Researcher: This site mixes exposed aromatic and aliphatic side chains with charged and amide groups, so a binder must cover greasy helical surface without stranding its polar neighbours. The target is a bacterial sigma-70 family RNA polymerase sigma factor, possibly a single domain, and the binder is an antibody Fv.

Target sequence: MNKGLDKYLEEIGKAKLLTIDEELELVKAVQQKGTDCDEMKQLEKASARFVVSVANQYKDKGLTLMELVDAGMVGLRRAAMKYDLKTDFKFIAYAVWWIRQAIIQAIEEKK

Starting Fv: VH: QVQLVQSGAEVKKPGASVKVSCKASGYKARDDFIHWVRQAPGQGLEWMGEIVPSKDLANYNEKFKSRVTMTRDTSTSTVYMELSSLRSEDTAVYYCARHTPFFALYLWGQGTTVTVSS VL: DIQMTQSPSSLSASVGDRVTITCRASQGFYSISAWYQQKPGKAPKLLIYSNSRLHTGVPSRFSGSGSGTDFTFTISSLQPEDIATYYCQQNLFYPVTFGQGTKLEIK

Predicted complex (target, then binder):
Amino acid sequence: MNKGLDKYLEEIGKAKLLTIDEELELVKAVQQKGTDCDEMKQLEKASARFVVSVANQYKDKGLTLMELVDAGMVGLRRAAMKYDLKTDFKFIAYAVWWIRQAIIQAIEEKK
Amino acid sequence: QVQLVQSGAEVKKPGASVKVSCKASGYKARDDFIHWVRQAPGQGLEWMGEIVPSKDLANYNEKFKSRVTMTRDTSTSTVYMELSSLRSEDTAVYYCARHTPFFALYLWGQGTTVTVSS
Amino acid sequence: DIQMTQSPSSLSASVGDRVTITCRASQGFYSISAWYQQKPGKAPKLLIYSNSRLHTGVPSRFSGSGSGTDFTFTISSLQPEDIATYYCQQNLFYPVTFGQGTKLEIK
Repeated sequence: MNKGLDKYLEEIGKAKLLTIDEELELVKAVQQKGTDCDEMKQLEKASARFVVSVANQYKDKGLTLMELVDAGMVGLRRAAMKYDLKTDFKFIAYAVWWIRQAIIQAIEEKK
Repeated sequence: QVQLVQSGAEVKKPGASVKVSCKASGYKARDDFIHWVRQAPGQGLEWMGEIVPSKDLANYNEKFKSRVTMTRDTSTSTVYMELSSLRSEDTAVYYCARHTPFFALYLWGQGTTVTVSS
Repeated sequence: DIQMTQSPSSLSASVGDRVTITCRASQGFYSISAWYQQKPGKAPKLLIYSNSRLHTGVPSRFSGSGSGTDFTFTISSLQPEDIATYYCQQNLFYPVTFGQGTKLEIK
């Protein structure tokens, strides 16, 4: 059995909810520092249950669950860099499109 | 003018299949999702699944996954939903709808009534 | 699956009244609501998306608010043409789910 996957799923089940302000602070920091920073890791952890939910819908399409999750995280990182901090639109609502498209693109590239 | 036009009403017997079409006119969308939502008489809205027509990639509600197939024909800008092994409880109005990146179903087809009876 | 629970199931109000419908997500740290109006024999029509944003062409008497698990839809001054069934929806988590609907009637 995949102990790494089981541990990952357990950890993301424990993730705290972010407030709107906490989410914006992390996105702002990511835009200042780039995606290789602790704030991006915090965003990834907070969003992970959502990314897994999306990835799970695309299981059986030629990629493993973790490959799909990894693709979704690429989408999340793109969203963090492109998000307009001046909008009153919640970040995750913006990010969902990028996450889904990145997963779909990864499936298409496997073909 | 952008619209989704669905095929006409269907009457089917239990055990049969139905294939409903949804044609987009006035736009060419490559990365948009087309959703299928049904509504039984007197009941609420029930999501059946979605397709990204440009990728020919469908995503189904587990409730319907064994019986539903969503496909597309890019040359006619049409998507299809086929539901097999029909039962009387599949009697409903079937809608197609287009969503935006903001996850709202802003454009709906007129609906297709499917009646399943002996 | 995320359940969307609307309250009330039906509502009777007079023209000019302020009408409020609530919707609660069973799990909601990332829930985003949309609200739809459906008149008999017609397809649903989008009114509100992203909790509080009015769709193009929707009268300003309609509004939405909320966060977390709790969302509110308001008609500030009920008009005769607002007789319909109203649905909330989430499309953040799969499967996409709708509330059971609120039937609005004029007294």

Modeller: All structures and binding changes here come from a computational model of the interface, not from measurement. Numbering is sequential along each chain. Binder residues carry VH or VL, and unlabelled residues are the target's. Each candidate is built on the incumbent, the best design so far.

Researcher: Estimate whether VH p.Pro101Lys, in CDR-H3, improves, impairs or maintains binding.

Modeller: It likely improves predicted binding and becomes the incumbent. Both residues lie against Trp97, so the contacts explain little, though a longer, flexible side chain may fit the indole better. Elsewhere, VH Lys65 gains a salt bridge to Asp60.

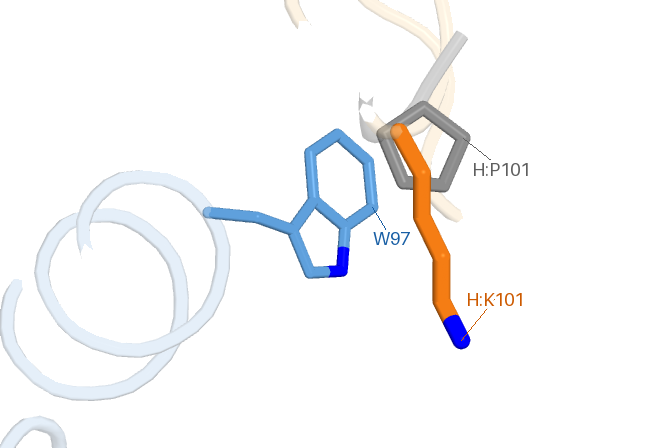
VH p.Pro101Lys beside Trp97, with the old side chain gray, the new one orange and target residues blue. In every panel, a dashed line is a polar contact in that particular model; the text follows the consensus of the predictions, so the two can differ.

Researcher: Would ordering VH p.Phe33Ile and p.Lys55Tyr with VL p.Phe29Thr and p.Asn91Gln give me a better binder?

Modeller: No, a worse one is predicted. In CDR-H1, VH Phe33 covers Trp97, Arg100 and Ile104, whereas isoleucine only grazes Trp97. VH Tyr55 stays against Ile104 and Glu108 but forfeits the salt bridge. VL Thr29 leaves Leu17, and VL Gln91 loses the backbone hydrogen bond to Arg100. No single loss can be blamed.

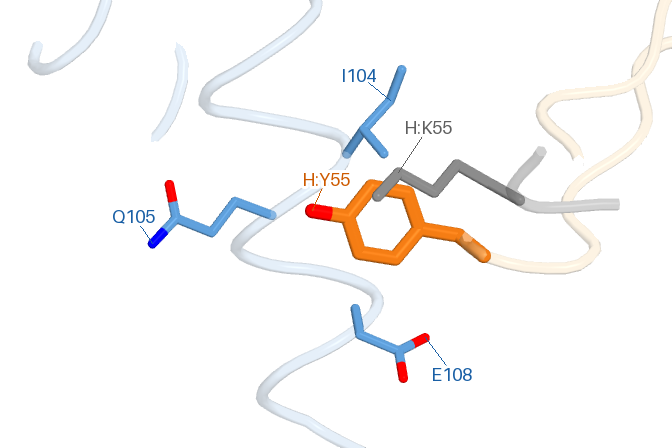
VH p.Lys55Tyr with Ile104, Gln105 and Glu108.

Researcher: Can VL p.Tyr30Asn, in CDR-L1, out-bind the incumbent?

Modeller: No, it ties in the prediction, so the tyrosine stays. That ring touches Leu17, Ala46 and Ile92 and hydrogen-bonds to the Ala46 backbone, while asparagine merely brushes the area. These contacts apparently contribute little overall.

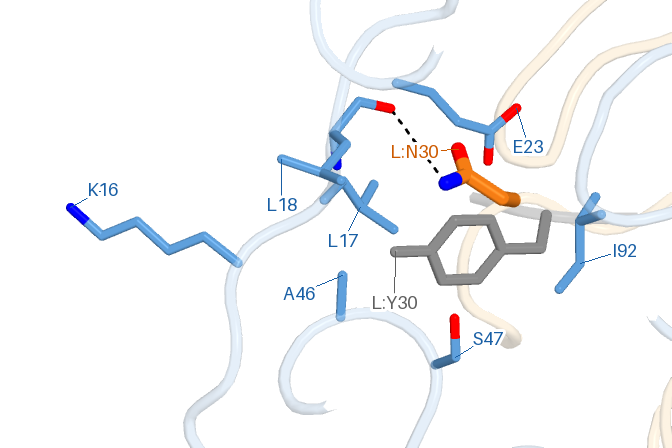
VL p.Tyr30Asn near Leu17, Ala46 and Ile92.

Researcher: Is VH p.Phe103Gly with VL p.Arg53Asn bad news for binding?

Modeller: Yes, the prediction is worse, and we keep the incumbent. Glycine removes the CDR-H3 ring lying against Val96, Trp97 and Arg100, and may loosen the loop. In CDR-L2, VL Asn53 gives up the Asp88 salt bridge and the Phe89 contact. Either could be responsible.

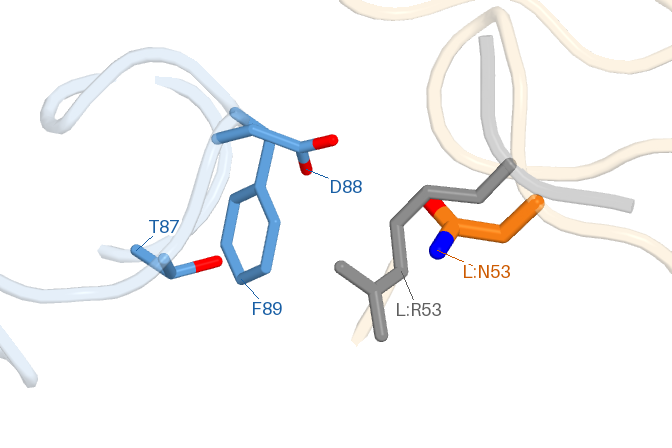
VL p.Arg53Asn beside Asp88 and Phe89.

Researcher: How do you estimate VH p.Lys101Arg with VL p.Tyr94Pro affects binding?

Modeller: It likely maintains predicted binding, and neither is kept. VH Arg101 still meets Trp97. In CDR-L3, proline loses the tyrosine's hydrogen bonds to Ser53 and Arg100 but makes a backbone one to Gln57. VH Glu50 gains a salt bridge to Arg100, perhaps compensating.

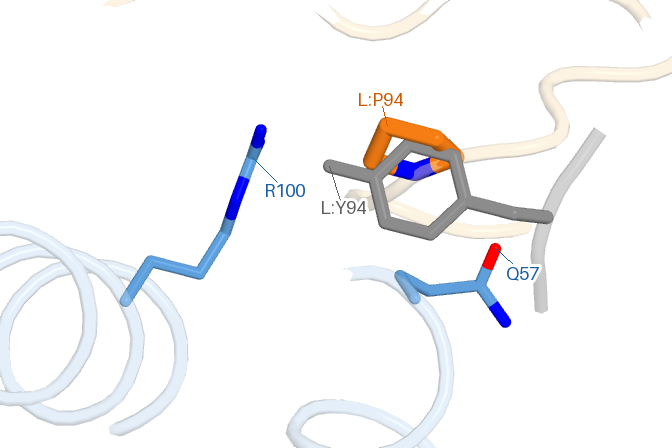
VL p.Tyr94Pro with Gln57 and Arg100, the old binder overlaid on the new pose.

Researcher: Would I get a better binder by ordering VH p.Lys55Tyr and p.Leu57His with VL p.Leu92Met and p.Tyr94Ile?

Modeller: Yes, a better one is predicted, and all four carry forward. In CDR-H2, VH Tyr55 trades the Glu108 salt bridge for a hydrogen bond to Gln105. VH His57 keeps leucine's contact with Ile104 and adds hydrogen bonds to Lys61 and Glu108, plausibly suiting this partly charged patch. VL Met92 retains Phe50 and Val96, and VL Ile94 trades the tyrosine's hydrogen bonds for a backbone one to Gln57. The credit belongs to the set.

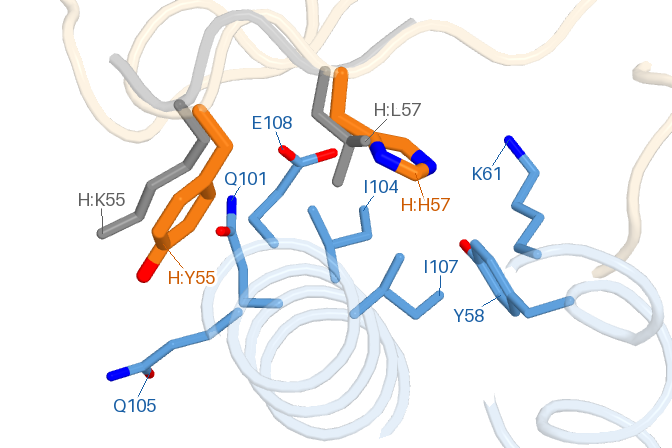
VH p.Leu57His and p.Lys55Tyr with Lys61, Ile104, Gln105 and Glu108, the old binder overlaid on the new pose.

Researcher: Can VH p.Phe102Val with VL p.Arg53Asn out-bind the incumbent?

Modeller: Yes, it is predicted to, and takes its place. The compact CDR-H3 valine reaches Ala93 and Tyr94 as well as Phe89. VL Asn53 replaces the Asp88 salt bridge with a hydrogen bond. That hints that VH Gly103 causes the earlier setback, although the backgrounds differ.

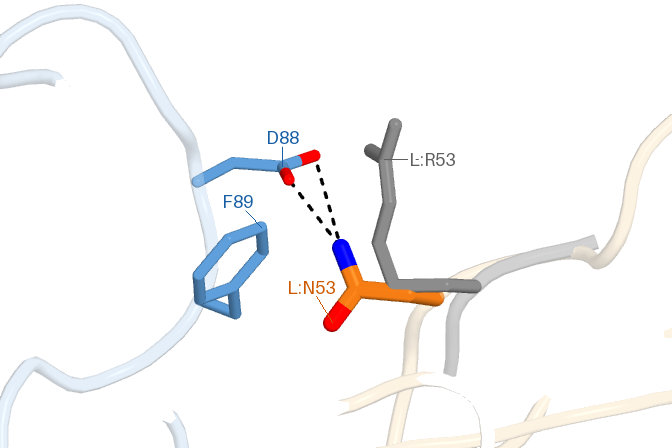
VL p.Arg53Asn next to Asp88 and Phe89.

Researcher: Are VL p.Ile32Phe, p.Ser33Val and p.Val96Tyr together bad news?

Modeller: No, good news for predicted binding, and all are adopted. In CDR-L1, VL Ile32 touches only Ala93, whereas phenylalanine spans Phe50, Ile92, Ala93 and Val96, probably burying more hydrophobic surface. In CDR-L3, VL Tyr96 lies against Arg100 and hydrogen-bonds to it, where valine makes no lasting contact. The VH Glu50 salt bridge disappears, and VL position 33 stays clear of the target.

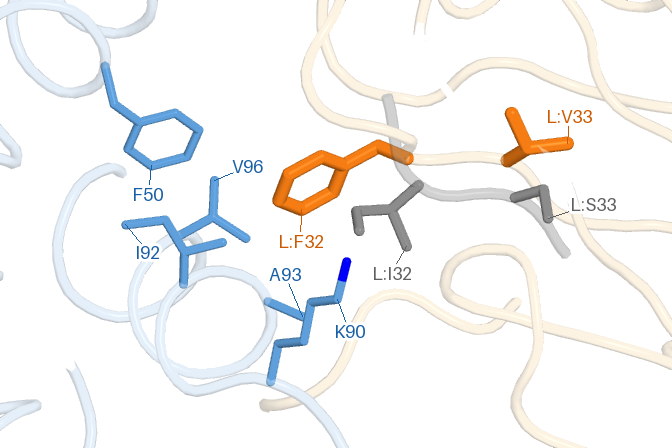
VL p.Ile32Phe and p.Ser33Val near Phe50, Ile92, Ala93 and Val96.

Researcher: Estimate the effect of VH p.Val52Asn and p.Thr100Arg with VL p.Ser31Ile.

Modeller: They likely improve predicted binding, giving a new incumbent. In CDR-H2, VH Asn52 hydrogen-bonds to Gln101, amide to amide, where valine hardly reaches. VL Ile31 adds contact with Lys90. VH Arg100 loses threonine's backbone hydrogen bond to Trp97, while VH His99 now meets that ring. Their separate contributions are unresolved.

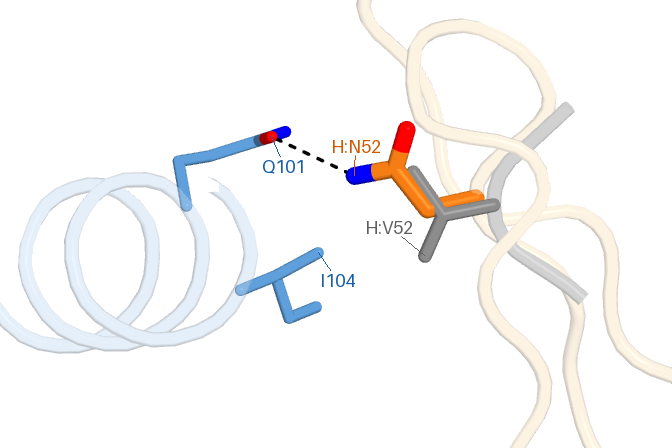
VH p.Val52Asn with Gln101 and Ile104.

Researcher: Would ordering VH p.Phe33Tyr with VL p.Phe32Met get me a better binder?

Modeller: No, a far worse one is predicted. VH Tyr33 only skims Trp97 and Ile104, perhaps because this spot fits phenylalanine too closely to accept another shape. VL Met32 keeps Ala93 and meets Lys90, but abandons Phe50 and Val96. VH His57 and VH Asn59 also lose their hydrogen bonds to Lys61. Both phenylalanines stay.

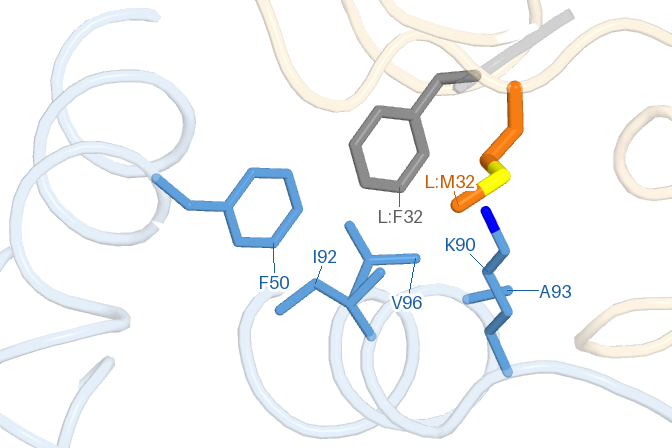
VL p.Phe32Met among Phe50, Lys90, Ala93 and Val96.

Researcher: Can VH p.Tyr55His with VL p.Met92His and p.Ile94Thr beat the incumbent?

Modeller: No, it falls far short in the prediction. VH His55 keeps Ile104 but loses Gln105. VL His92 hydrogen-bonds to Ser53 but leaves Phe50 and Val54, probably a poor exchange of nonpolar cover for polar contact. VL Thr94 touches Gln57 without the former backbone hydrogen bond.

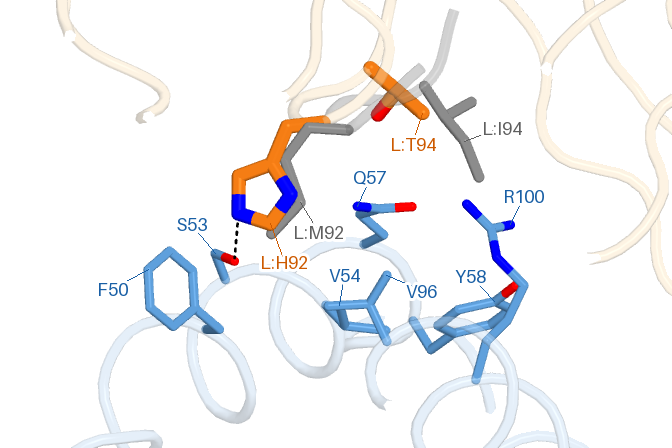
VL p.Met92His and p.Ile94Thr near Phe50, Ser53, Val54 and Gln57.

Researcher: Is it bad news to combine VH p.Glu50Leu, p.Val102Thr and p.Phe103Trp with VL p.Ser50Ala?

Modeller: Yes, predicted binding is much worse. VH Trp103 reaches Val96, Trp97 and Arg100 in place of Phe89, but VH Thr102 loses Ala93, VH Phe33 loses Trp97 and VH Tyr55 loses Gln105. Position 50 in each chain goes from marginal contact to none that lasts. The bulky indole may displace other contacts, but it is not tested alone.

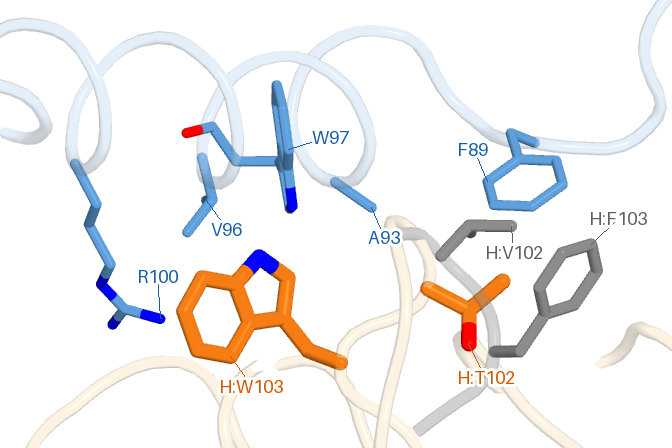
VH p.Phe103Trp and p.Val102Thr with Phe89, Ala93, Val96, Trp97 and Arg100, the old binder overlaid on the new pose.

Researcher: What is your estimate for VH p.Lys101Gln with the framework mutation VL p.Tyr49Phe?

Modeller: Predicted binding is likely maintained, so the incumbent stands. VH Gln101 keeps Trp97 and adds Tyr94, and VL Phe49 still meets Phe89. Neither the lysine's charge nor the tyrosine's hydroxyl seems essential.

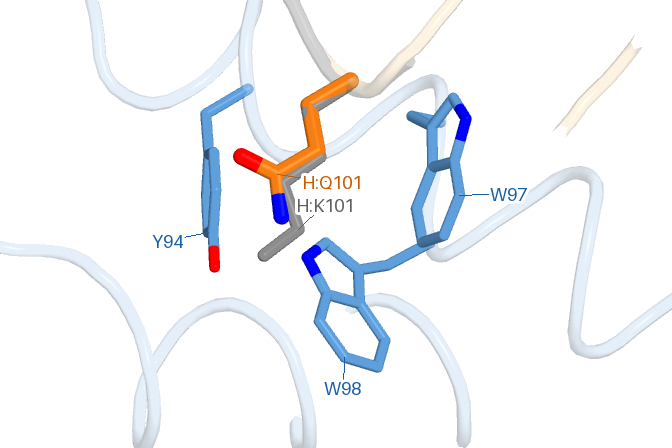
VH p.Lys101Gln beside Tyr94, Trp97 and Trp98.

Researcher: Would ordering VH p.Tyr55Lys with VL p.Tyr49Pro give me a better binder?

Modeller: No, a much worse one is expected. VH Lys55 touches Glu108 instead of Ile104 and Gln105, and VH His57 loses Lys61 and Ile107. VL Pro49 still contacts Phe89, but proline could distort the framework strand, so the lysine may not be solely responsible.

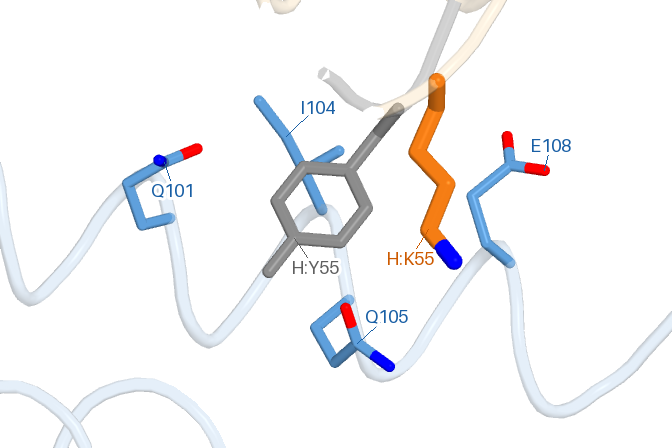
VH p.Tyr55Lys with Ile104, Gln105 and Glu108.

Researcher: Can VL p.Tyr49Phe with VL p.Phe93Ile out-bind the incumbent?

Modeller: No, the prediction is a tie. VL Phe49 preserves the Phe89 contact, while in CDR-L3 VL Ile93 only brushes Ser53, where phenylalanine rests. VH Tyr55 loses its hydrogen bond to Gln105, suggesting that this bond alone is not decisive.

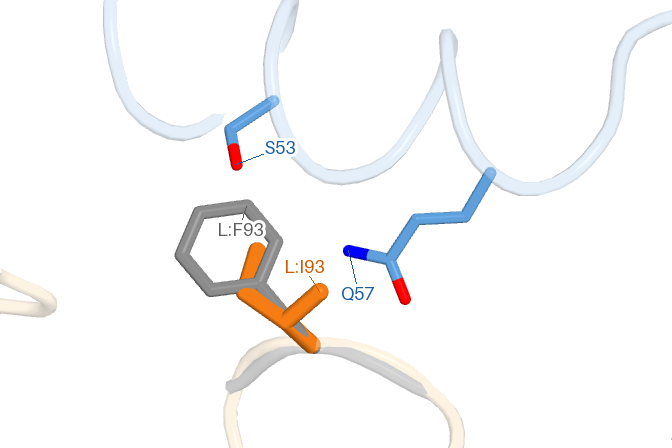
VL p.Phe93Ile near Ser53 and Gln57.

Researcher: Which design is best overall?

Modeller: The incumbent completed by VH p.Val52Asn, VH p.Thr100Arg and VL p.Ser31Ile. It is predicted to bind far better than the start, and its modelled interface is confident.

Final Fv: VH: QVQLVQSGAEVKKPGASVKVSCKASGYKARDDFIHWVRQAPGQGLEWMGEINPSYDHANYNEKFKSRVTMTRDTSTSTVYMELSSLRSEDTAVYYCARHRKVFALYLWGQGTTVTVSS VL: DIQMTQSPSSLSASVGDRVTITCRASQGFYIFVAWYQQKPGKAPKLLIYSNSNLHTGVPSRFSGSGSGTDFTFTISSLQPEDIATYYCQQNMFIPYTFGQGTKLEIK

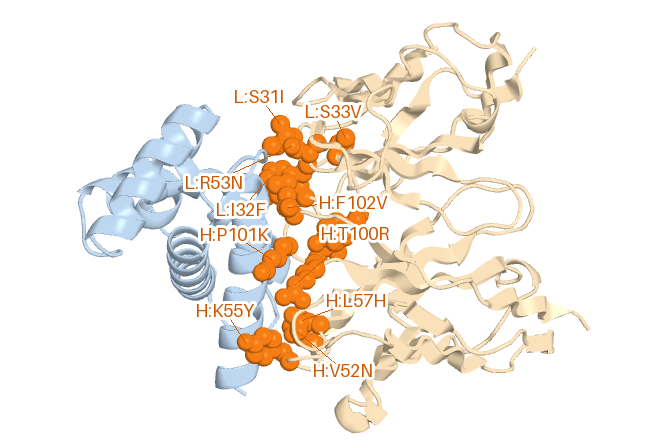
The final complex, target pale blue and binder pale orange, with side chains that differ from the start as orange spheres.

Researcher: What does this target want from a binder?

Modeller: The predictions favor nonpolar cover edged with hydrogen bonds, though most evidence comes from grouped mutations. For cover, they favor VH Phe33 on Trp97 and Ile104, VL Phe32 on Phe50, Ala93 and Val96, VL Met92 on Phe50 and Val54, and VH Val102 and VH Phe103 on Phe89. A long side chain at VH 101, charged or not, suits Trp97.

For polar partners, they favor VH Asn52 at Gln101, VH Tyr55 at Gln105, VH His57 between Lys61 and Glu108, VL Asn53 at Asp88 and VL Tyr96 at Arg100. Salt bridges seem replaceable, and VL 30 and VL 93 appear tolerant.

They disfavor combinations that replace VH Phe33 or VL Phe32, put glycine or tryptophan at VH 103, remove VH Tyr55, make VL 92 polar or put proline at VL 49.